# Replacements in a minibinder against a probable chorismate pyruvate-lyase

The target is a probable chorismate pyruvate-lyase from Gallibacterium.

Target sequence: MLKYQSYRRSLQQMQWLADFNQLPKRQQQWLMITGSLTAALKQQCNQFSVQPIFEGWVTDNGDTEIQVHTQQYWLREVILLGDQQPWIFARTIIPIDTFNQYKQQIQQLGNQPIGEWLFQQPIQRSKLMWGKTTTEFARRSVLTLSQHPFFISELFLEDFWLKA

Starting binder sequence: MKFLKKETKEEIKKLRKEAKKEMKKKVKKGKEYTDDEIEDLVYDVAFYLQKKNPNFIWSSEAEKALKKILKEVIKKRK

The predicted pose of the binder on its target:
């Protein structure tokens, strides 16, 4: 049984910062990727895989900085693995109005990261921020498609940084 | 306690029974569980319930209720 609660706490307790120049160059390059993170990760391993952790309706989004006026969110949490090592804990929070607009596309994803679909769309990214713990680095941003936001956080785990 | 959009006493009873049945499959006899392991297992059960019950809504009240049931299941299997 994998322990995911520590990943959730890392994202919840993160101090989010806007100035990416404070990051070492390697972390800056990865956290600032503007295209599909999944596509970039696939180039770094022989086997890329996705482990679903949770998906469903929630009333508490677990992110105190989201200021959307709704009481219901679709939450997707996955682990992205490179060569069976956990690399990214990805957390997507979708307000109910966004979910209803793109219901078919979201439901057709299966286990695939939402970025596989989103970055093929004319999205606008805003509020890109970063944070870190002792061994982890994270980014968060708002991806907006036709005025409907998706709130995305990605925690880059220690194993990702320890790879060559 | 709000597990569902439209809750009745019968629906809550069925959901709690389903949750307890799934927990009994996942809980190992005699194992000591940390708080993190309990929370992770609660999330696993909630994900299972979401798949089986389309009206299921995960809330802090639901989490507290599932934790309570899980702790009782763990205690009985010691």
């Amino acid at each position: 049984m994998l322990k995911y609660q520590s990943y959730r706490r890392s994202l919840q307790q993160m101090q989010w910062l806007a100035d990416f120049n404070q990051l070492p160059k390697r972390q800056q390059q990865w956290l600032m990727i503007t295209g599909s993170l999944t596509a970039a990760l696939k180039q770094q391993c022989n086997q890329f895989s996705v482990q679903p952790i949770f998906e469903g309706w929630v009333t508490d989004n677990g992110d105190t900085e989201i200021q959307v006026h709704t009481q219901q969110y679709w939450l997707r949490e996955v682990i992205l693995l490179g060569d069976q090592q956990p690399w990214i804990f990805a957390r997507t929070i979708i307000p109910i109005d966004t979910f209803n607009q793109y219901k078919q596309q979201i439901q057709q994803l299966g286990n695939q990261p939402i970025g596989e679909w989103l970055f093929q769309q004319p999205i606008q990214r805003s509020k890109l921020m970063w944070g870190k713990t002792t061994t982890e680095f994270a980014r968060r941003s708002v991806l907006t498609l036709s005025q409907h936001p998706f709130f995305i956080s990605e925690l880059f785990l220690e194993d990702f940084w320890l790879k060559a | 306690m709000k597990f569902l959009k439209k809750e009745t006493k019968e629906e809550i009873k069925k959901l709690r029974k389903e949750a307890k049945k799934e927990m009994k499959k996942k809980v190992k006899k005699g194992k000591e569980y940390t708080d993190d392991e309990i929370e992770d297992l609660v999330y696993d059960v909630a994900f299972y319930l979401q798949k089986k019950n389309p009206n299921f809504i995960w809330s802090s009240e639901a989490e507290k209720a599932l934790k309570k049931i899980l702790k009782e299941v763990i205690k009985k299997r010691k």

Every structure and every effect on binding described here comes from computation rather than experiment.

## 1. F47→K

Binder F47, in the second helix, lies against P52, I53, F54 and E55 on a target strand. The binder with F47→K is predicted to underperform the reference, meaning the best design so far, here the starting one. It has no reliable placement on the target. Lysine could in principle pair with target E55, but a flexible, charged chain is probably a poor substitute for a ring on this largely nonpolar patch.

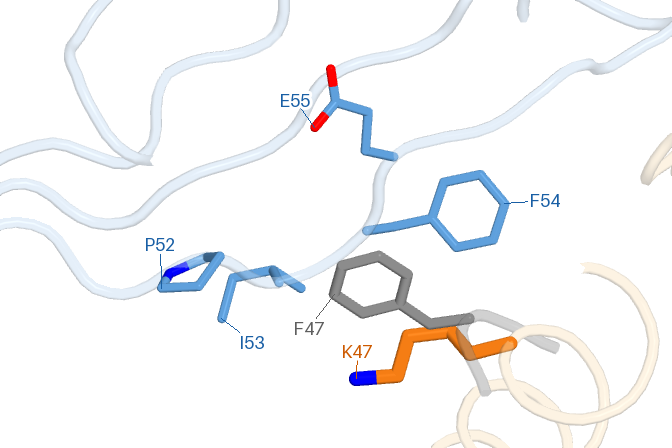
F47→K beside target P52, I53, F54 and E55, with the old side chain in gray, the new one in orange and target residues in blue. Here and below, any dashes link polar atoms that lie close in one sampled model; the text follows the consensus of the predictions, so the two can differ.

## 2. I57→L

Binder I57 sits in the loop after the second helix and rests on target W57 and V58. With I57→L, predicted binding goes down, and the complex is too uncertain to assign contacts. Leucine is equal in size and similarly hydrophobic, so the position may depend on isoleucine's branching close to the backbone.

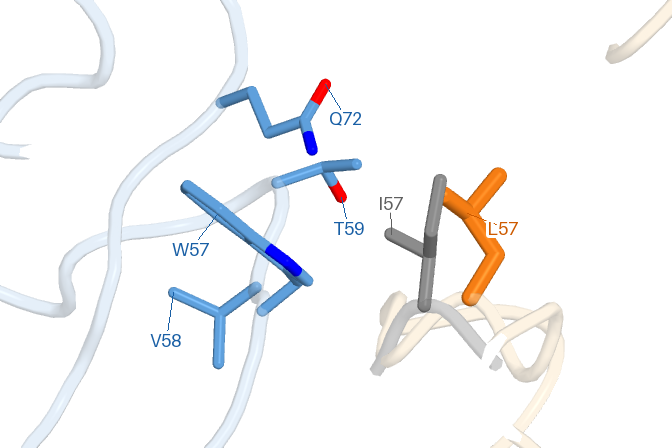
I57→L, overlaid on the earlier pose, near target W57, V58, T59 and Q72.

## 3. D36→Y and I57→M

Binder D36, in the second helix, forms a salt bridge with target R9, while I57 contacts target W57 and V58. With D36→Y and I57→M, the binder is expected to bind more weakly than the reference. No dependable pose emerges. Tyrosine removes a charge pair and methionine removes a branch, and either could be responsible.

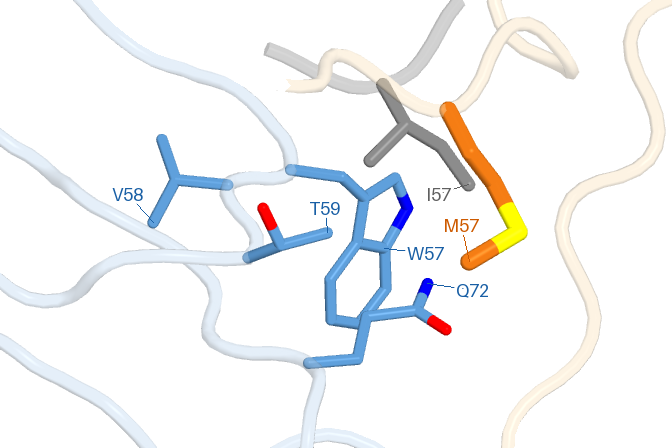
I57→M, superimposed on the earlier pose, with target W57, V58, T59 and Q72.

## 4. F47→V

This design replaces the binder ring that covers target P52 through E55. The change, F47→V, is predicted to destabilize binding and leaves the binder's position unresolved. Valine is nonpolar but probably too short to span the same stretch, suggesting that hydrophobicity alone is insufficient.

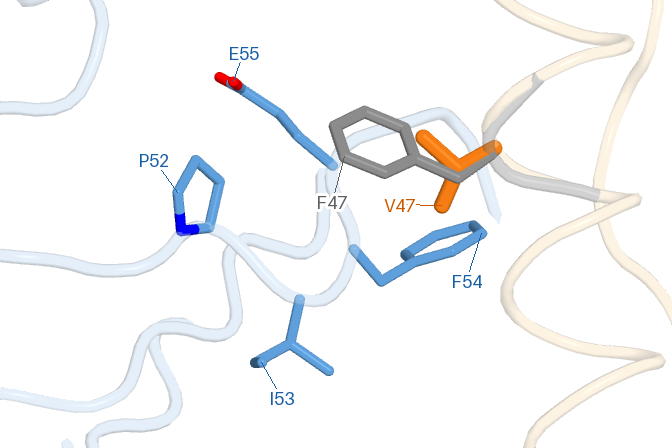
F47→V, placed on the earlier pose, against target P52, I53, F54 and E55.

## 5. E39→Q and D40→M

Both residues belong to the binder's second helix. E39 touches and hydrogen-bonds to target Q5. D40 lies against target K3 and Y4, hydrogen-bonds to the backbone of Y4 and Q5, and forms a salt bridge with R8. Modeling suggests that E39→Q with D40→M loosens binding relative to the reference, and it yields no trustworthy arrangement. Glutamine can still hydrogen-bond, whereas methionine cannot reproduce aspartate's polar network. That makes D40→M the likelier cause, although neither replacement is tested alone.

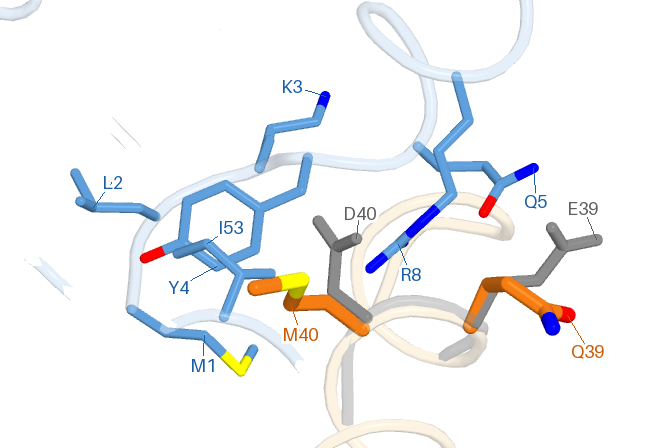
E39→Q and D40→M, overlaid on the earlier pose, near target K3, Y4, Q5 and R8.

## 6. Y43→L

Binder Y43, in the second helix, contacts both R8 on a target helix and F54 on the strand. The interaction made by the Y43→L variant is predicted to lose strength against the reference, and its geometry is uncertain. Leucine may lack the reach and shape with which tyrosine bridges these two elements.

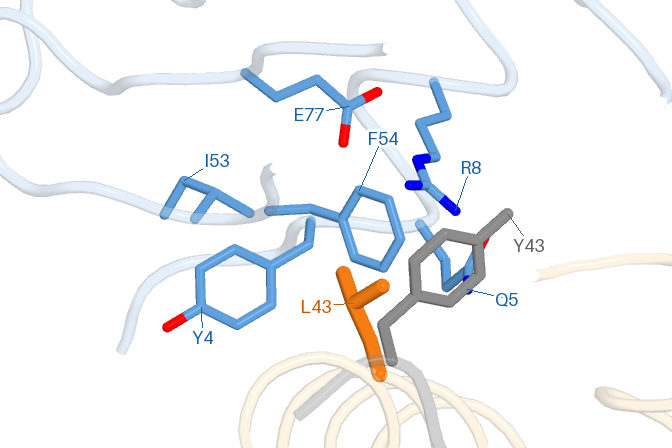
Y43→L among target Y4, Q5, R8, I53, F54 and E77.

## 7. D36→S and F47→N

Binder D36 pairs with target R9, and F47 covers target P52 through E55. The binder with D36→S and F47→N is expected to underperform the reference. It does not settle into a credible pose. Losing the charge, the ring or both could explain this, and the design cannot separate them.

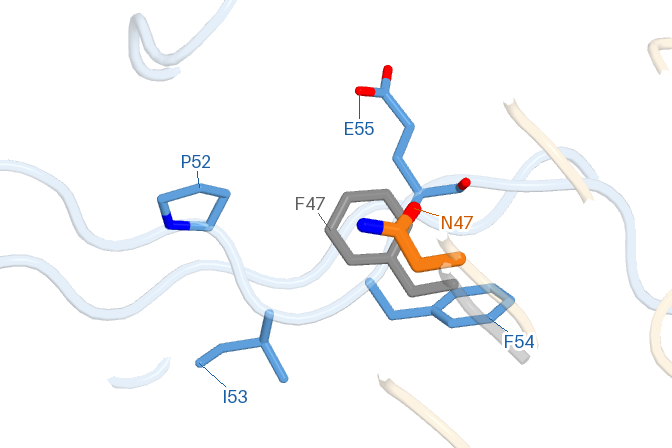
F47→N next to target P52, I53, F54 and E55.

## 8. Y43→F

Here Y43→F removes only the hydroxyl from the binder residue lying on target R8 and F54. Predicted binding falls, with no reliable model of the complex. Together with the leucine result, this suggests that the whole tyrosine matters. The reference shows no hydrogen bond from the hydroxyl, however, so the contacts do not explain the loss.

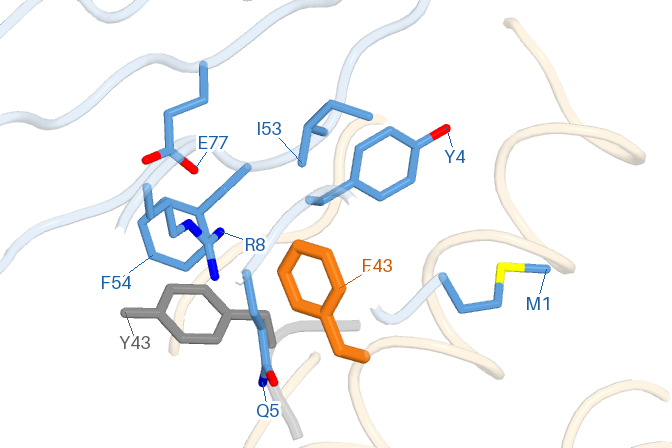
Y43→F with target Y4, Q5, R8, I53, F54 and E77.

## 9. F47→R

The replacement F47→R puts a long, basic side chain where the binder's ring meets target P52 through E55. This binder is computed to bind more weakly than the reference, which remains the starting design. Its placement is unclear. Arginine's flat tip is charged and strongly hydrated, and probably suits the patch poorly.

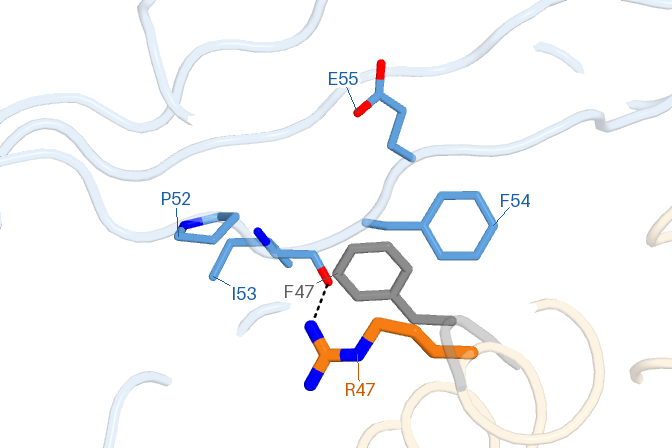
F47→R alongside target P52, I53, F54 and E55.

## 10. W58→M

Binder W58, in the loop, presses its side chain against target F54 and V58, while its backbone hydrogen-bonds to the backbone of target W57 and T59. The change W58→M is predicted to be strongly stabilizing for binding, and this design becomes the reference.

Methionine keeps the backbone bonds but gives up the side-chain contacts. Elsewhere, binder D36 now touches target Q5, and binder Q50 gains a contact with target W74 and a hydrogen bond to the backbone of target W57. The bulky tryptophan may have kept the neighboring helix from seating closely.

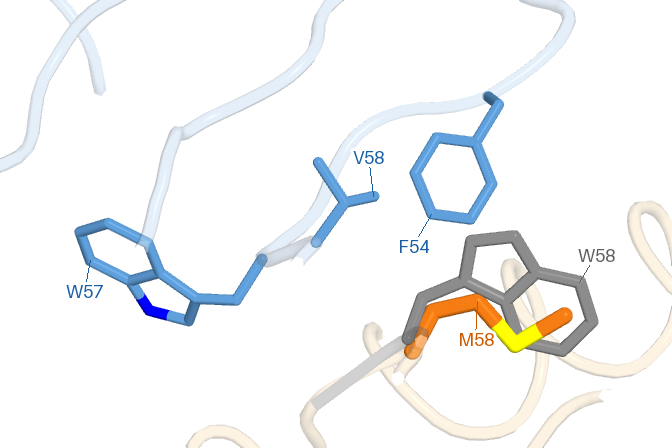
W58→M near target F54, W57 and V58.

## 11. S59→G

Binder S59, also in the loop, only grazes target T59. Modeling suggests that S59→G greatly loosens binding compared with the new reference, and no convincing pose remains. So marginal a contact hardly accounts for this. Glycine may make the loop too flexible to hold the adjacent backbone bonds.

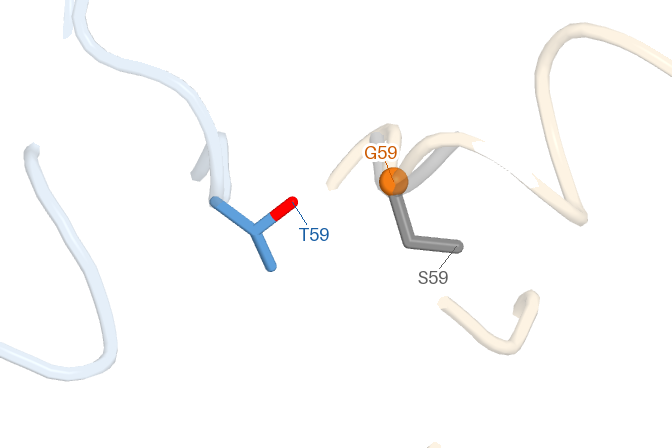
S59→G, superimposed on the earlier pose, beside target T59.

## 12. S60→K

Binder S60, in the third helix, makes only a glancing contact with target T59. The interaction made by the S60→K variant is predicted to gain strength, and the design becomes the reference, carrying M58 and K60. Lysine reaches D60 on a target loop. No salt bridge appears in this model, but the added length and complementary charge plausibly help.

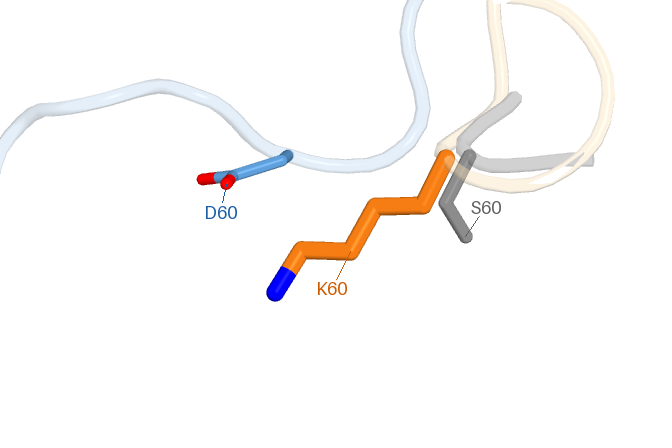
S60→K with target D60.

## 13. F47→N

The replacement F47→N now appears alone, at the binder position covering target P52 through E55. This binder is predicted to underperform the reference by a wide margin. Asparagine still touches target F54 and hydrogen-bonds to the backbone of E55, but loses P52 and I53. Binder I57 also picks up target Q72. These gains apparently cannot repay the loss of broad nonpolar coverage.

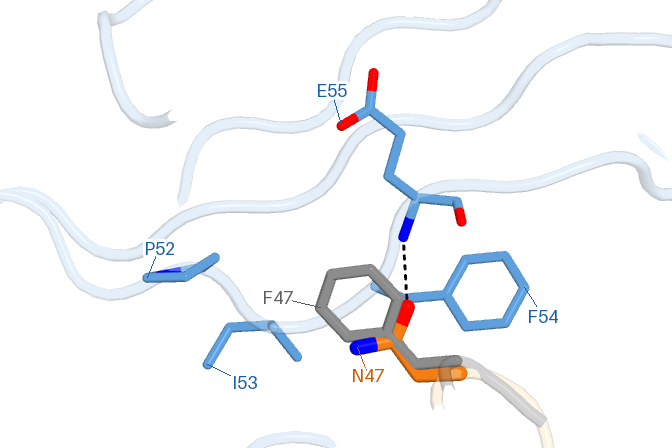
F47→N facing target P52, I53, F54 and E55.

## 14. I57→P

Binder I57 originally lies on target W57 and V58. With I57→P, expected binding drops sharply. Proline touches target W57, T59 and Q72, but not V58. Binder D40 gains target L2 and binder S59 moves against target T59, while binder Q50 loses target W74. Proline's constrained backbone may reshape the loop, showing that additional contacts need not mean a better fit.

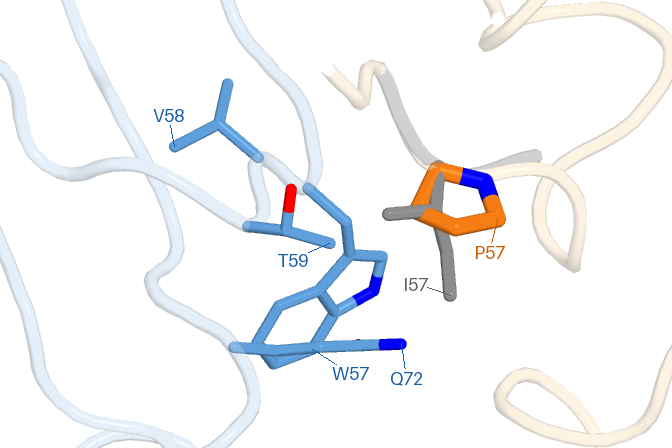
I57→P among target W57, V58, T59 and Q72.

## 15. F47→Y and K60→Y

Binder F47 covers target P52 through E55, and binder K60 contacts target D60. With F47→Y and K60→Y, the binder is computed to bind far more weakly than the reference. Y47 retains the same partners, whereas Y60 leaves target D60 and merely brushes T59. Loss of the lysine is a plausible cause, but a cost from the added hydroxyl at position 47 cannot be excluded.

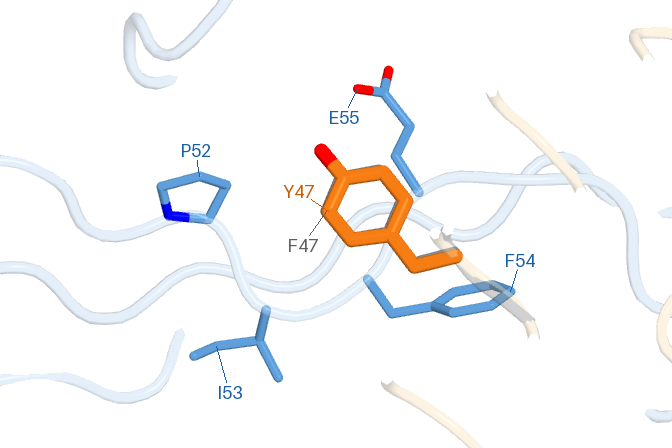
F47→Y against target P52, I53, F54 and E55.

## 16. I57→M and K60→I

This design alters binder I57, beside target W57, and binder K60, beside target D60. Together, I57→M and K60→I are predicted to be severely destabilizing for binding, and the pose becomes unreliable. Isoleucine offers no charge to the aspartate, and methionine may fit the loop poorly. Their separate shares are unknown.

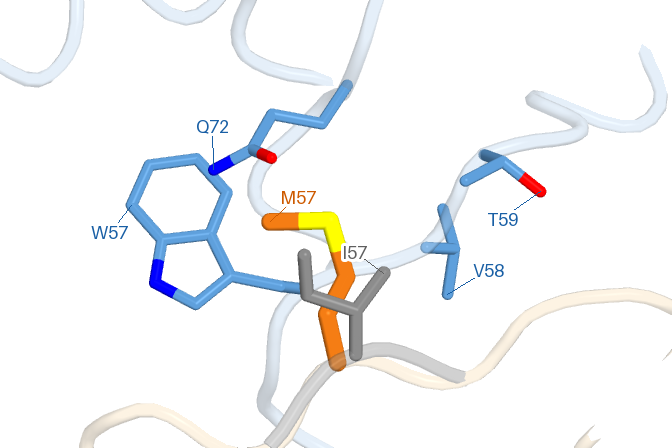
I57→M, overlaid on the earlier pose, next to target W57, V58, T59 and Q72.

## 17. M58→F and S59→D

Binder M58 makes backbone hydrogen bonds with target W57 and T59, and binder S59 scarcely reaches target T59. The modeled complex suggests that M58→F with S59→D tightens binding relative to the reference, and both replacements are kept.

F58 restores side-chain contact with target F54 and V58 and keeps the backbone bond to W57, though not the one to T59. D59 rests against target T59. Elsewhere, binder L4 meets target W57, and binder D40 gains a contact with target L2 and a hydrogen bond to the backbone of K3. Phenylalanine may supply aromatic packing without tryptophan's bulk, but neither replacement can be credited alone.

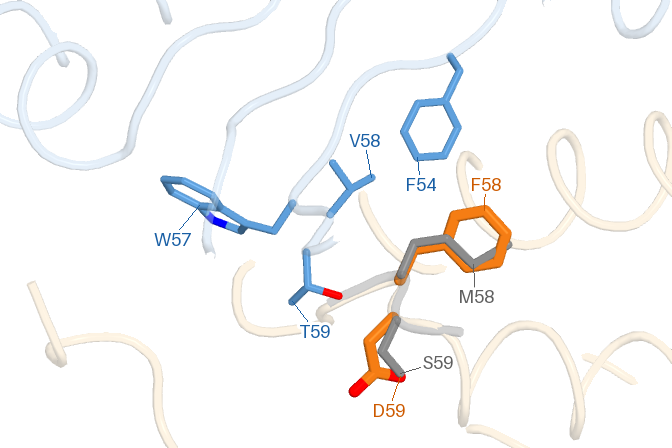
M58→F and S59→D with target F54, W57, V58 and T59.

## The final design and what the target favors

The best design overall is design 17, which differs from the start by W58→F, S59→D and S60→K. It is predicted to bind far more strongly than the starting binder, with a confidently modeled interface.

Final binder sequence: MKFLKKETKEEIKKLRKEAKKEMKKKVKKGKEYTDDEIEDLVYDVAFYLQKKNPNFIFDKEAEKALKKILKEVIKKRK

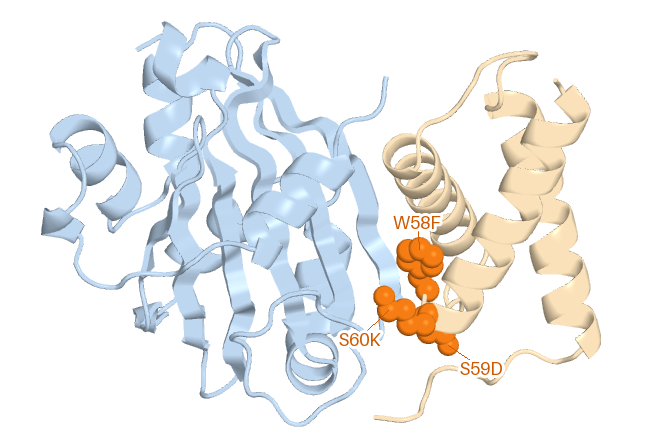
The whole final complex, with the target in pale blue, the binder in pale orange and side chains that differ from the start as orange spheres.

The predictions favor keeping the binder's second helix intact. Acidic D36 and D40 pair with target R9 and R8, and D40 also binds the target backbone from K3 to Q5, although these positions are only changed alongside others. Position 43 prefers tyrosine over leucine or phenylalanine against target R8 and F54. Position 47 prefers phenylalanine on target P52 through E55, where small, polar or basic side chains fare worse. Binder Q50, never replaced, adds a hydrogen bond to the target strand.

In the binder's loop, the predictions favor isoleucine at 57 over leucine or proline. Position 58 does best with a side chain smaller than tryptophan that preserves backbone bonding to target W57, either methionine or, together with D59, phenylalanine. Glycine is best avoided at 59. Just beyond the loop, position 60 favors lysine, which forms a salt bridge with target D60 in the final model.